Interviewer: The target is NADH-quinone oxidoreductase subunit E from Cetobacterium, possibly a single domain of it.

Target sequence: MRENFYEELDIFIENLSDKKNDYKILSYVVEELGYIPEEVKRYICKKLDIFPFTLEGTINFYPKLKNSNKKLIKICKGRVCGKKSTEILNYLEKYLNDKDEYVLEIVGCLGRCNKGPNIWIEGDIYSYNTFEDIKKILEDIRRK

Starting minibinder: NSEEDEEAEEAARNTREYLAELEQAFRDGKVSEEEYRYTRRRALTPLRSVLRELERRRAARAQ

Modelled complex:
């Protein structure tokens, strides 16, 4: 998750005509992060003063929101990244044997090809060289 | 069109599944009666609207 995500979320909410429109707020979260983290759900409930199940009701009603309940990971497959991307995909599928947590997507470019292969998770781009780099990135994200 | 019908049907299924989860949470004592009643009412309103729209579209297609 980006370091300034909550600041930008607050600005988005402040600019809404209906500041309690949880559908639009959740849609913004999905666009920015690729999924809806549990901590962000709790933040929204507190900000809007609504029950957790009320927010989950909105998520479940809209297929776009429910289908984005899994974490999206994007891996670039450019000329430089191609071989490592294939190896990393195989590793990630094996390591992430719990398929209901992640959805993997192969993309052409993440905009940082000069830094080597890149992975997009929760709105942030990370560069990696080894499987251990990926494991460390994933462990750090899970702790947040 | 059929894509809109599929989305509406999925929304209805998801809401029914969610309402079952909510009811179970209430029976398990995990949610208060106030939260249960409020959440249930809020979910039923759009569900009824979607079901009425699906019925309307099916009737129009039968012509």
């Amino acid at each position: 998750m980006r370091e300034n995500f909550y600041e930008e979320l607050d600005i988005f909410i402040e600019n809404l005509s209906d500041k309690k429109n949880d559908y639009k707020i959740l849609s913004y979260v999905v666009e920015e992060l690729g999924y809806i983290p549990e901590e962000v759900k709790r933040y929204i409930c507190k900000k809007l003063d609504i029950f957790p199940f009320t927010l989950e009701g909105t998520i479940n009603f809209y297929p776009k929101l429910k289908n984005s309940n899994k974490k999206l990971i994007k891996i670039c497959k450019g000329r430089v990244c191609g071989k490592k991307s294939t190896e990393i995909l195989n590793y990630l599928e094996k390591y992430l044997n719990d398929k209901d947590e992640y959805v993997l997507e192969i993309v052409g470019c993440l905009g940082r090809c000069n830094k080597g292969p890149n992975i997009w998770i929760e709105g942030d781009i990370y560069s990696y060289n080894t499987f251990e780099d990926i494991k460390k990135i994933l462990e750090d994200i899970r702790r947040k | 069109n059929s894509e809109e019908d599929e989305e509406a049907e999925e929304a209805a299924r998801n809401t029914r599944e969610y309402l079952a989860e909510l009811e179970q949470a209430f029976r398990d004592g995990k949610v208060s009666e106030e939260e249960y009643r409020y959440t249930r009412r809020r979910a039923l309103t759009p569900l009824r609207s979607v079901l009425r729209e699906l019925e309307r579209r099916r009737a129009a297609r039968a012509q």

Designer: All structures and binding effects here are computational predictions, with no experimental measurement behind them.

Interviewer: The first mutant is V50F, in the binder's second helix. The starting design has no reliable placement on the target, so V50 has no known partner. Does the edit help, hurt or stay neutral?

Designer: It is predicted to be neutral. Even with the larger side chain, the binder remains unplaced, so we keep the starting design.

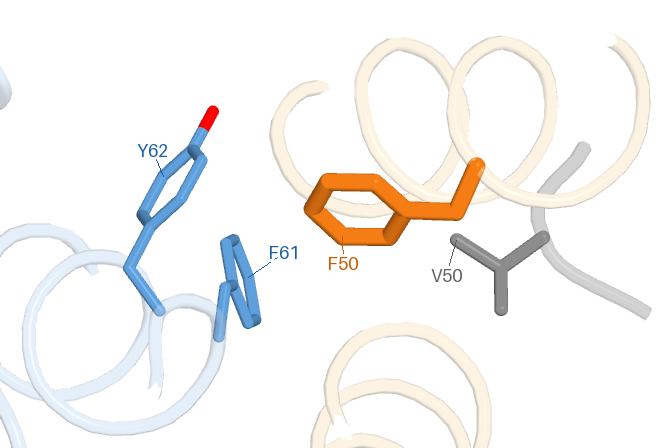
V50F near target F61 and Y62, with the old side chain in gray, the new one in orange and target residues in blue. These views use one predicted model apiece and draw its polar contacts as dashes; the discussion ignores those that don't recur across predictions.

Interviewer: E34, in the same helix, also has no assignable contacts. Would an E34N mutant lose grip?

Designer: No, its predicted grip stays about the same. Removing this negative charge doesn't settle the binder anywhere.

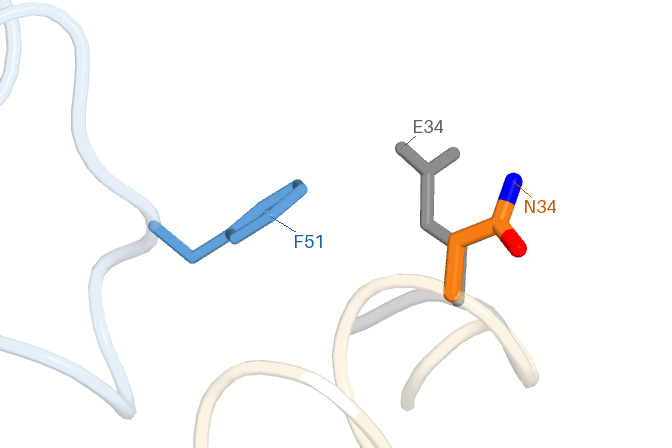
E34N beside target F51.

Interviewer: Would R42M, at another second-helix position without defined partners, help or hurt?

Designer: Neither, really, in the prediction. With the complex still unresolved, this says little about what the position prefers.

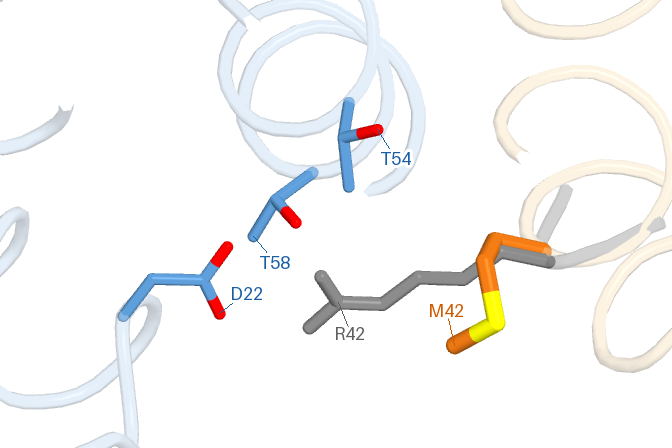
R42M with target D22, T54 and T58.

Interviewer: E34K reverses the charge of the still unplaced E34. Is complex formation favored or disfavored?

Designer: Neither, as modelled. Lysine gives no more definite an arrangement than asparagine, and the starting design remains the running best.

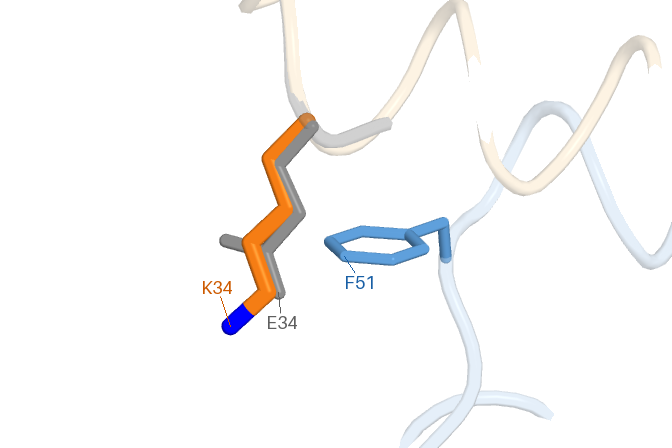
E34K beside target F51.

Interviewer: A11, in the first helix, has no established contacts either. How would binding shift with A11S?

Designer: It is predicted to strengthen greatly. The binder now takes a definite position, with S11 hydrogen-bonding to the backbone of target F61 and resting against target P63. The hydroxyl probably supplies an anchor that alanine's methyl cannot. This mutant becomes the running best.

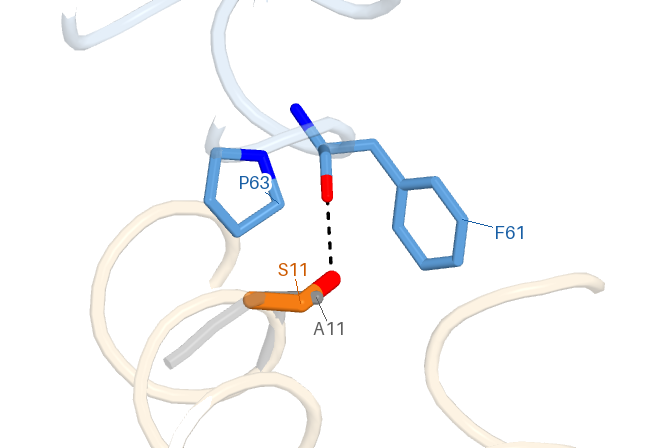
A11S with target F61 and P63.

Interviewer: Binder Y18, in the first helix, hydrogen-bonds to the target's F53 backbone and lies against its F53, E56, G57 and N60. How do you rate Y18T?

Designer: It hurts predicted binding. Threonine makes only a hydrogen bond to target N60. Binder S11 and N14 rearrange their contacts, and binder E35 stops touching target F53. The short side chain probably cannot replace the ring's broad coverage, so tyrosine stays.

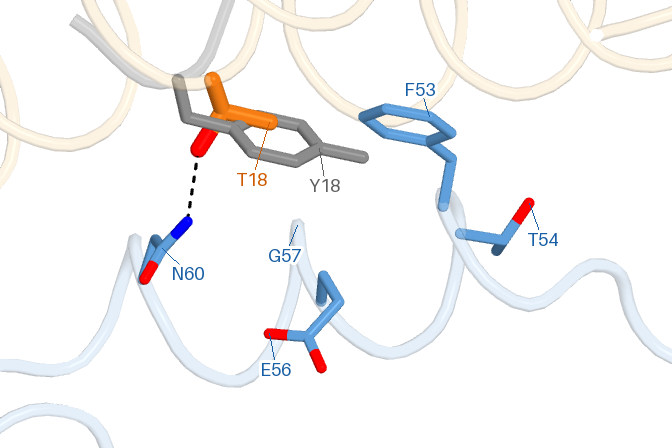
Y18T among target F53, T54, E56, G57 and N60.

Interviewer: L47, in the binder's second helix, only grazes target F61. Would an L47I mutant lose grip?

Designer: Yes, its predicted grip loosens sharply, and the binder no longer has a dependable placement. Such a faint contact doesn't explain that. Isoleucine branches closer to the backbone and might disturb the binder's own packing. We keep leucine.

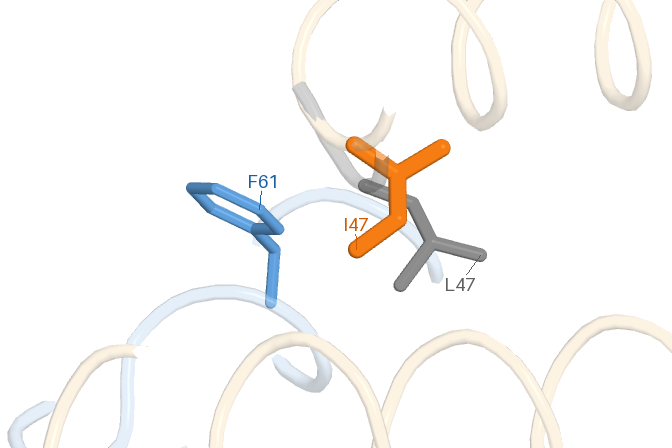
L47I near target F61.

Interviewer: Binder R42 forms a salt bridge with target D22 and leans on target T54. Would R42F help or hurt?

Designer: Hurt, according to the prediction. Phenylalanine still meets T54, but the salt bridge goes, alongside shifts at binder S11 and N14. Once the binder is docked, the charge pairing seems to matter, so arginine stays.

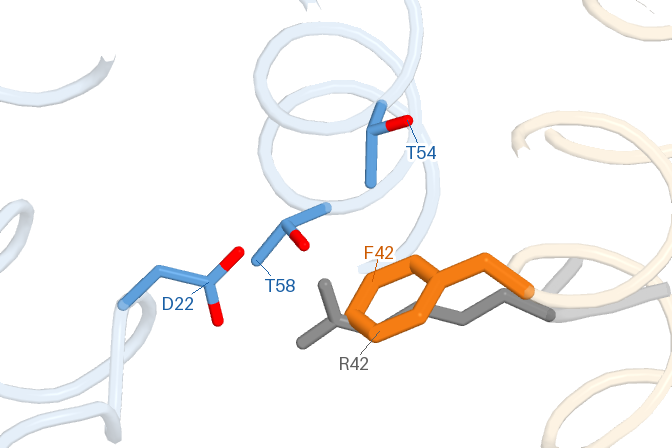
R42F with target D22, T54 and T58.

Interviewer: N14, in the binder's first helix, rests against target K66. Does N14E favor or disfavor the complex?

Designer: It is strongly disfavored in the model, which can no longer place the binder with confidence. Glutamate beside lysine looks attractive, and the contacts don't explain the loss. A nearby opposite charge is no guarantee of a gain. N14 stays.

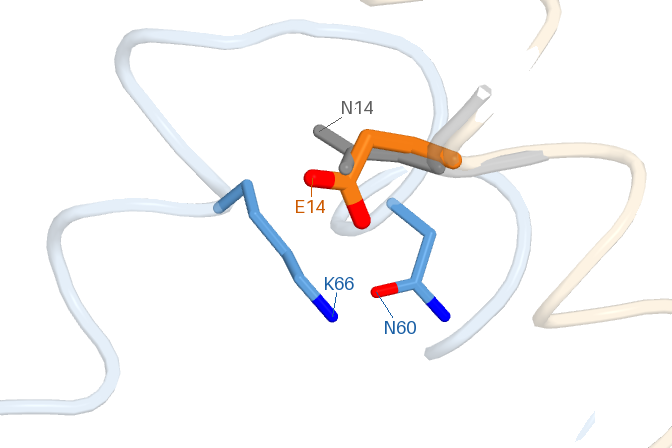
N14E near target N60 and K66.

Interviewer: P46, in the binder's second helix, touches target F61. How would binding shift with P46F?

Designer: It is expected to strengthen. F46 contacts both F61 and Y62 on the target. Binder T15 also reaches F61, and binder R42 gains hydrogen bonds to target T58 and the T54 backbone, while binder E35, T39 and V50 give up some packing. Fuller coverage of the aromatic patch may be the reason, as may removing a proline from a helix. The running best now carries A11S and P46F.

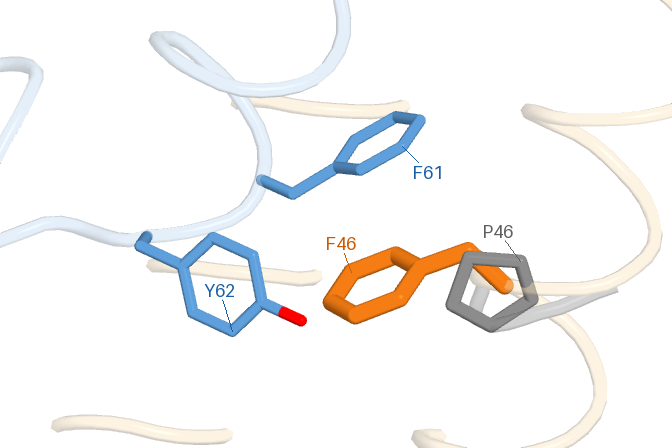
P46F with target F61 and Y62.

Interviewer: Binder T39, in the second helix, sits against target F53 and hydrogen-bonds to target T54. What is your rating for T39S?

Designer: It helps, by prediction. Serine keeps both interactions, and binder E35 regains its packing against F53. Dropping the methyl while retaining the hydroxyl perhaps lets the helix sit more comfortably. T39S joins the running best.

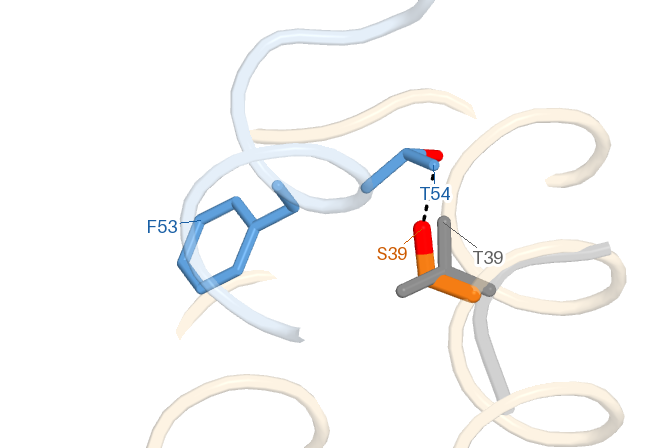
T39S with target F53 and T54.

Interviewer: One turn along, binder A43 is in contact with target F61. Would an A43G mutant lose grip?

Designer: No, the computed grip is about unchanged. Glycine hardly reaches F61, but binder Y18 now touches it, which may compensate. With nothing gained, alanine stays.

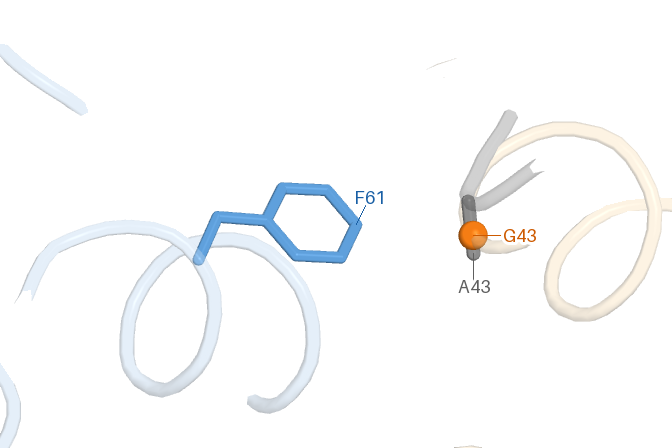
A43G beside target F61.

Interviewer: Binder R48, in the second helix, makes no lasting contact with the target. Would R48E help or hurt?

Designer: Neither is predicted. Glutamate doesn't engage the target either, which is probably why the charge reversal is tolerated. We don't carry it forward.

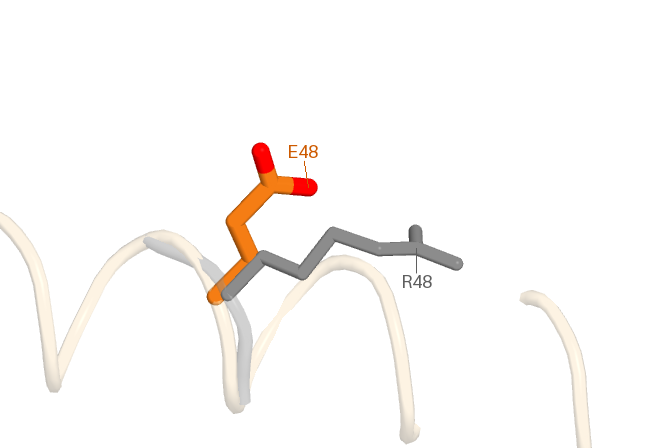
R48E, with no target residue close enough to draw.

Interviewer: Its neighbor S49 also lacks a consistent target partner. Is complex formation favored or disfavored by S49A?

Designer: Neither; predicted formation is essentially unaffected. Alanine stays off the interface too. A salt bridge appears between binder E17 and target K66 without a clear benefit, and the running best stands.

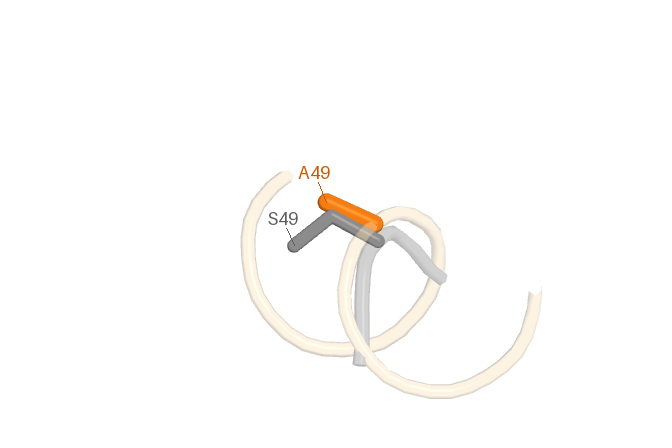
S49A, with no target residue within drawing range.

Interviewer: In the running best, binder E34 lies against target F51. How would binding shift with E34L?

Designer: It would probably not shift, the model suggests. Leucine touches the same ring. Glutamate's own carbon chain may already provide what this contact needs, so E34 stays.

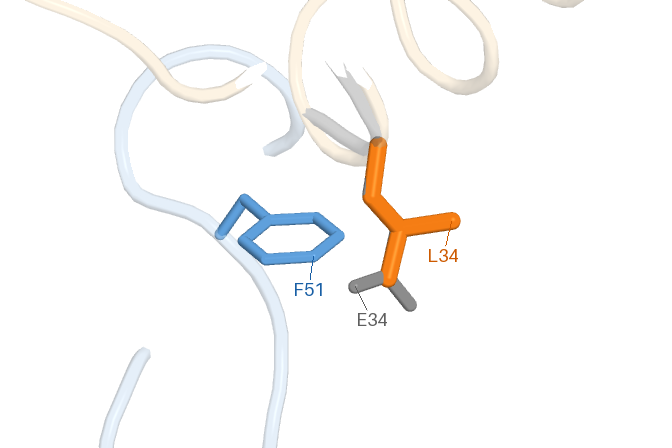
E34L beside target F51.

Interviewer: Next door, binder E35 contacts target F51 and F53 and hydrogen-bonds to the F53 backbone. How do you rate E35N?

Designer: It hurts in the prediction. Asparagine keeps F51 but loses both the packing and the hydrogen bond at F53. It is probably too short to span the site, though the edit also removes a charge. We keep glutamate.

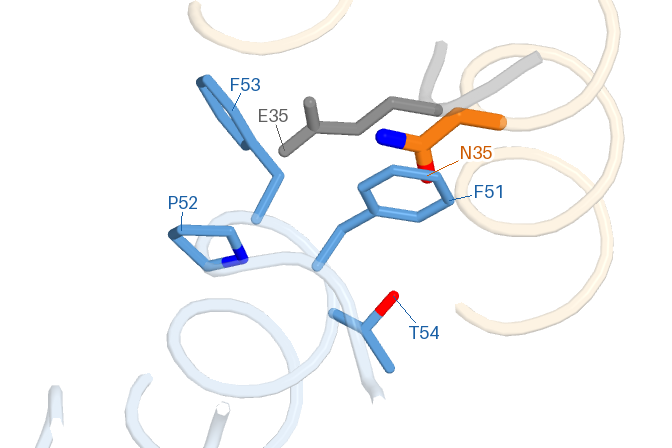
E35N with target F51, P52, F53 and T54.

Interviewer: Binder F46 covers target F61 and Y62. Would an F46L mutant lose grip?

Designer: No, its modelled grip stays much the same. Leucine keeps F61 but not Y62. Binder T15, R42 and A43 come off F61 while binder V50 moves onto it, and binder S39 gains a hydrogen bond to the target's T54 backbone. So a ring seems dispensable here, and a sizeable hydrophobic side chain may suffice. The running best keeps F46.

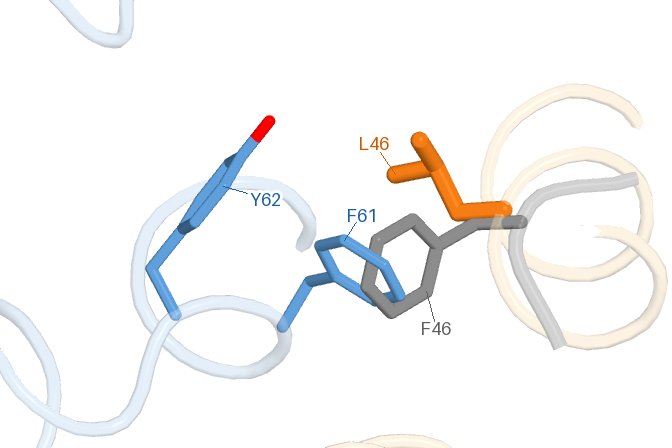
F46L with target F61 and Y62.

Interviewer: Binder Y38, in the second helix, rests on target T54. Would Y38V help or hurt?

Designer: Neither, as computed. Valine touches target F51 instead. Elsewhere, binder E17 pairs with target K66, binder Y18 meets target F61, and binder S39 bonds to the target's T54 backbone. These adjustments may offset the missing ring. Y38 stays.

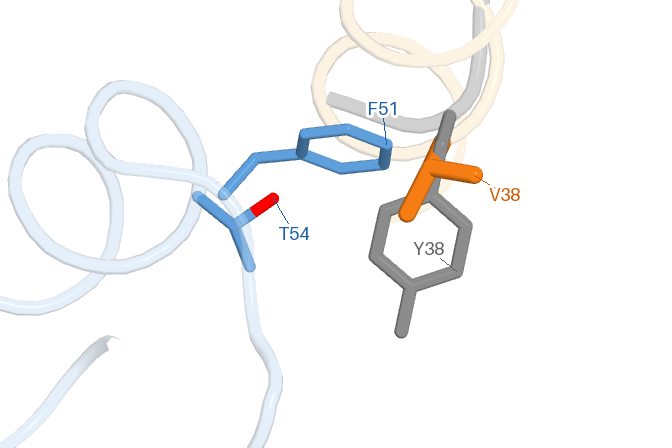
Y38V with target F51 and T54.

Interviewer: Binder S39 touches target F53 and hydrogen-bonds to target T54. Does S39D favor or disfavor the complex?

Designer: It is predicted to be heavily disfavored, leaving the binder without a trustworthy placement. A site that accepts threonine and does better with serine probably cannot accommodate a charged carboxylate pressed against F53. Serine stays.

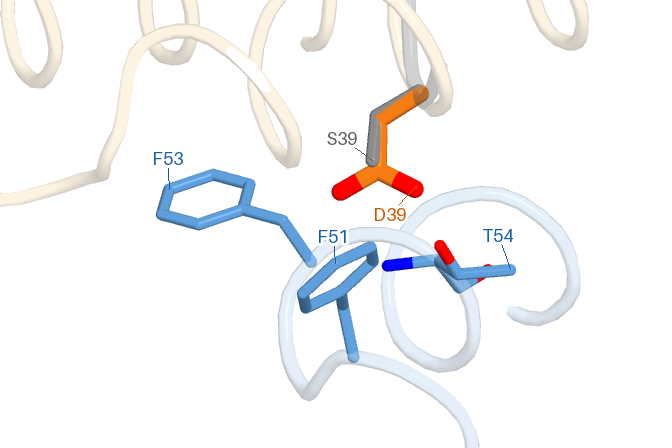
S39D laid onto the earlier design's pose, with target F51, F53 and T54.

Interviewer: Which design is the best overall?

Designer: The one carrying A11S, P46F and T39S. Its predicted binding is far better than the starting design's, and its interface is modelled with confidence.

Final sequence: NSEEDEEAEESARNTREYLAELEQAFRDGKVSEEEYRYSRRRALTFLRSVLRELERRRAARAQ

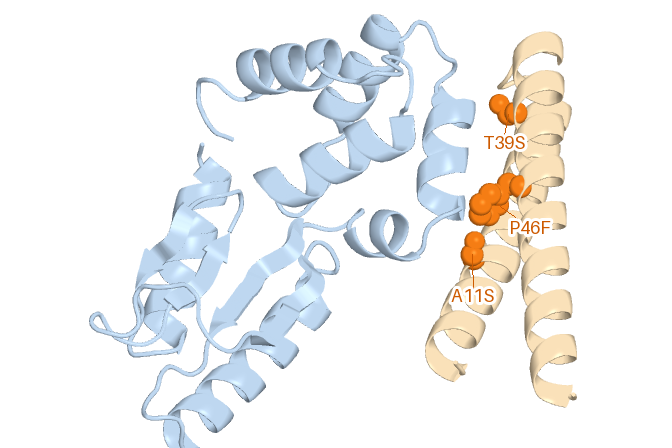
The whole final complex, with the target in pale blue, the binder in pale orange and the side chains that differ from the start as orange spheres.

Interviewer: So what does this target want from a binder?

Designer: The predictions favor two helices that cover the target's F53 and F61 and add well-placed polar bonds. On the binder's first helix, they favor serine at 11, bonding to the F61 backbone, and tyrosine at 18, lying across the target from F53 to N60. On the second, they favor glutamate at 35 to reach F53, a small hydroxyl side chain at 39 for target T54, and arginine at 42 for target D22 and T58. Position 46 suits a large hydrophobic residue against F61, with phenylalanine and leucine about equal.

Binder positions 34, 38, 43, 48 and 49 tolerate the substitutions tried, without a predicted gain. The predictions argue against shortening binder Y18 or E35 and against trading R42 for phenylalanine. They argue most strongly against aspartate at 39, glutamate at 14 and isoleucine at 47, so even a residue that scarcely meets the target deserves care.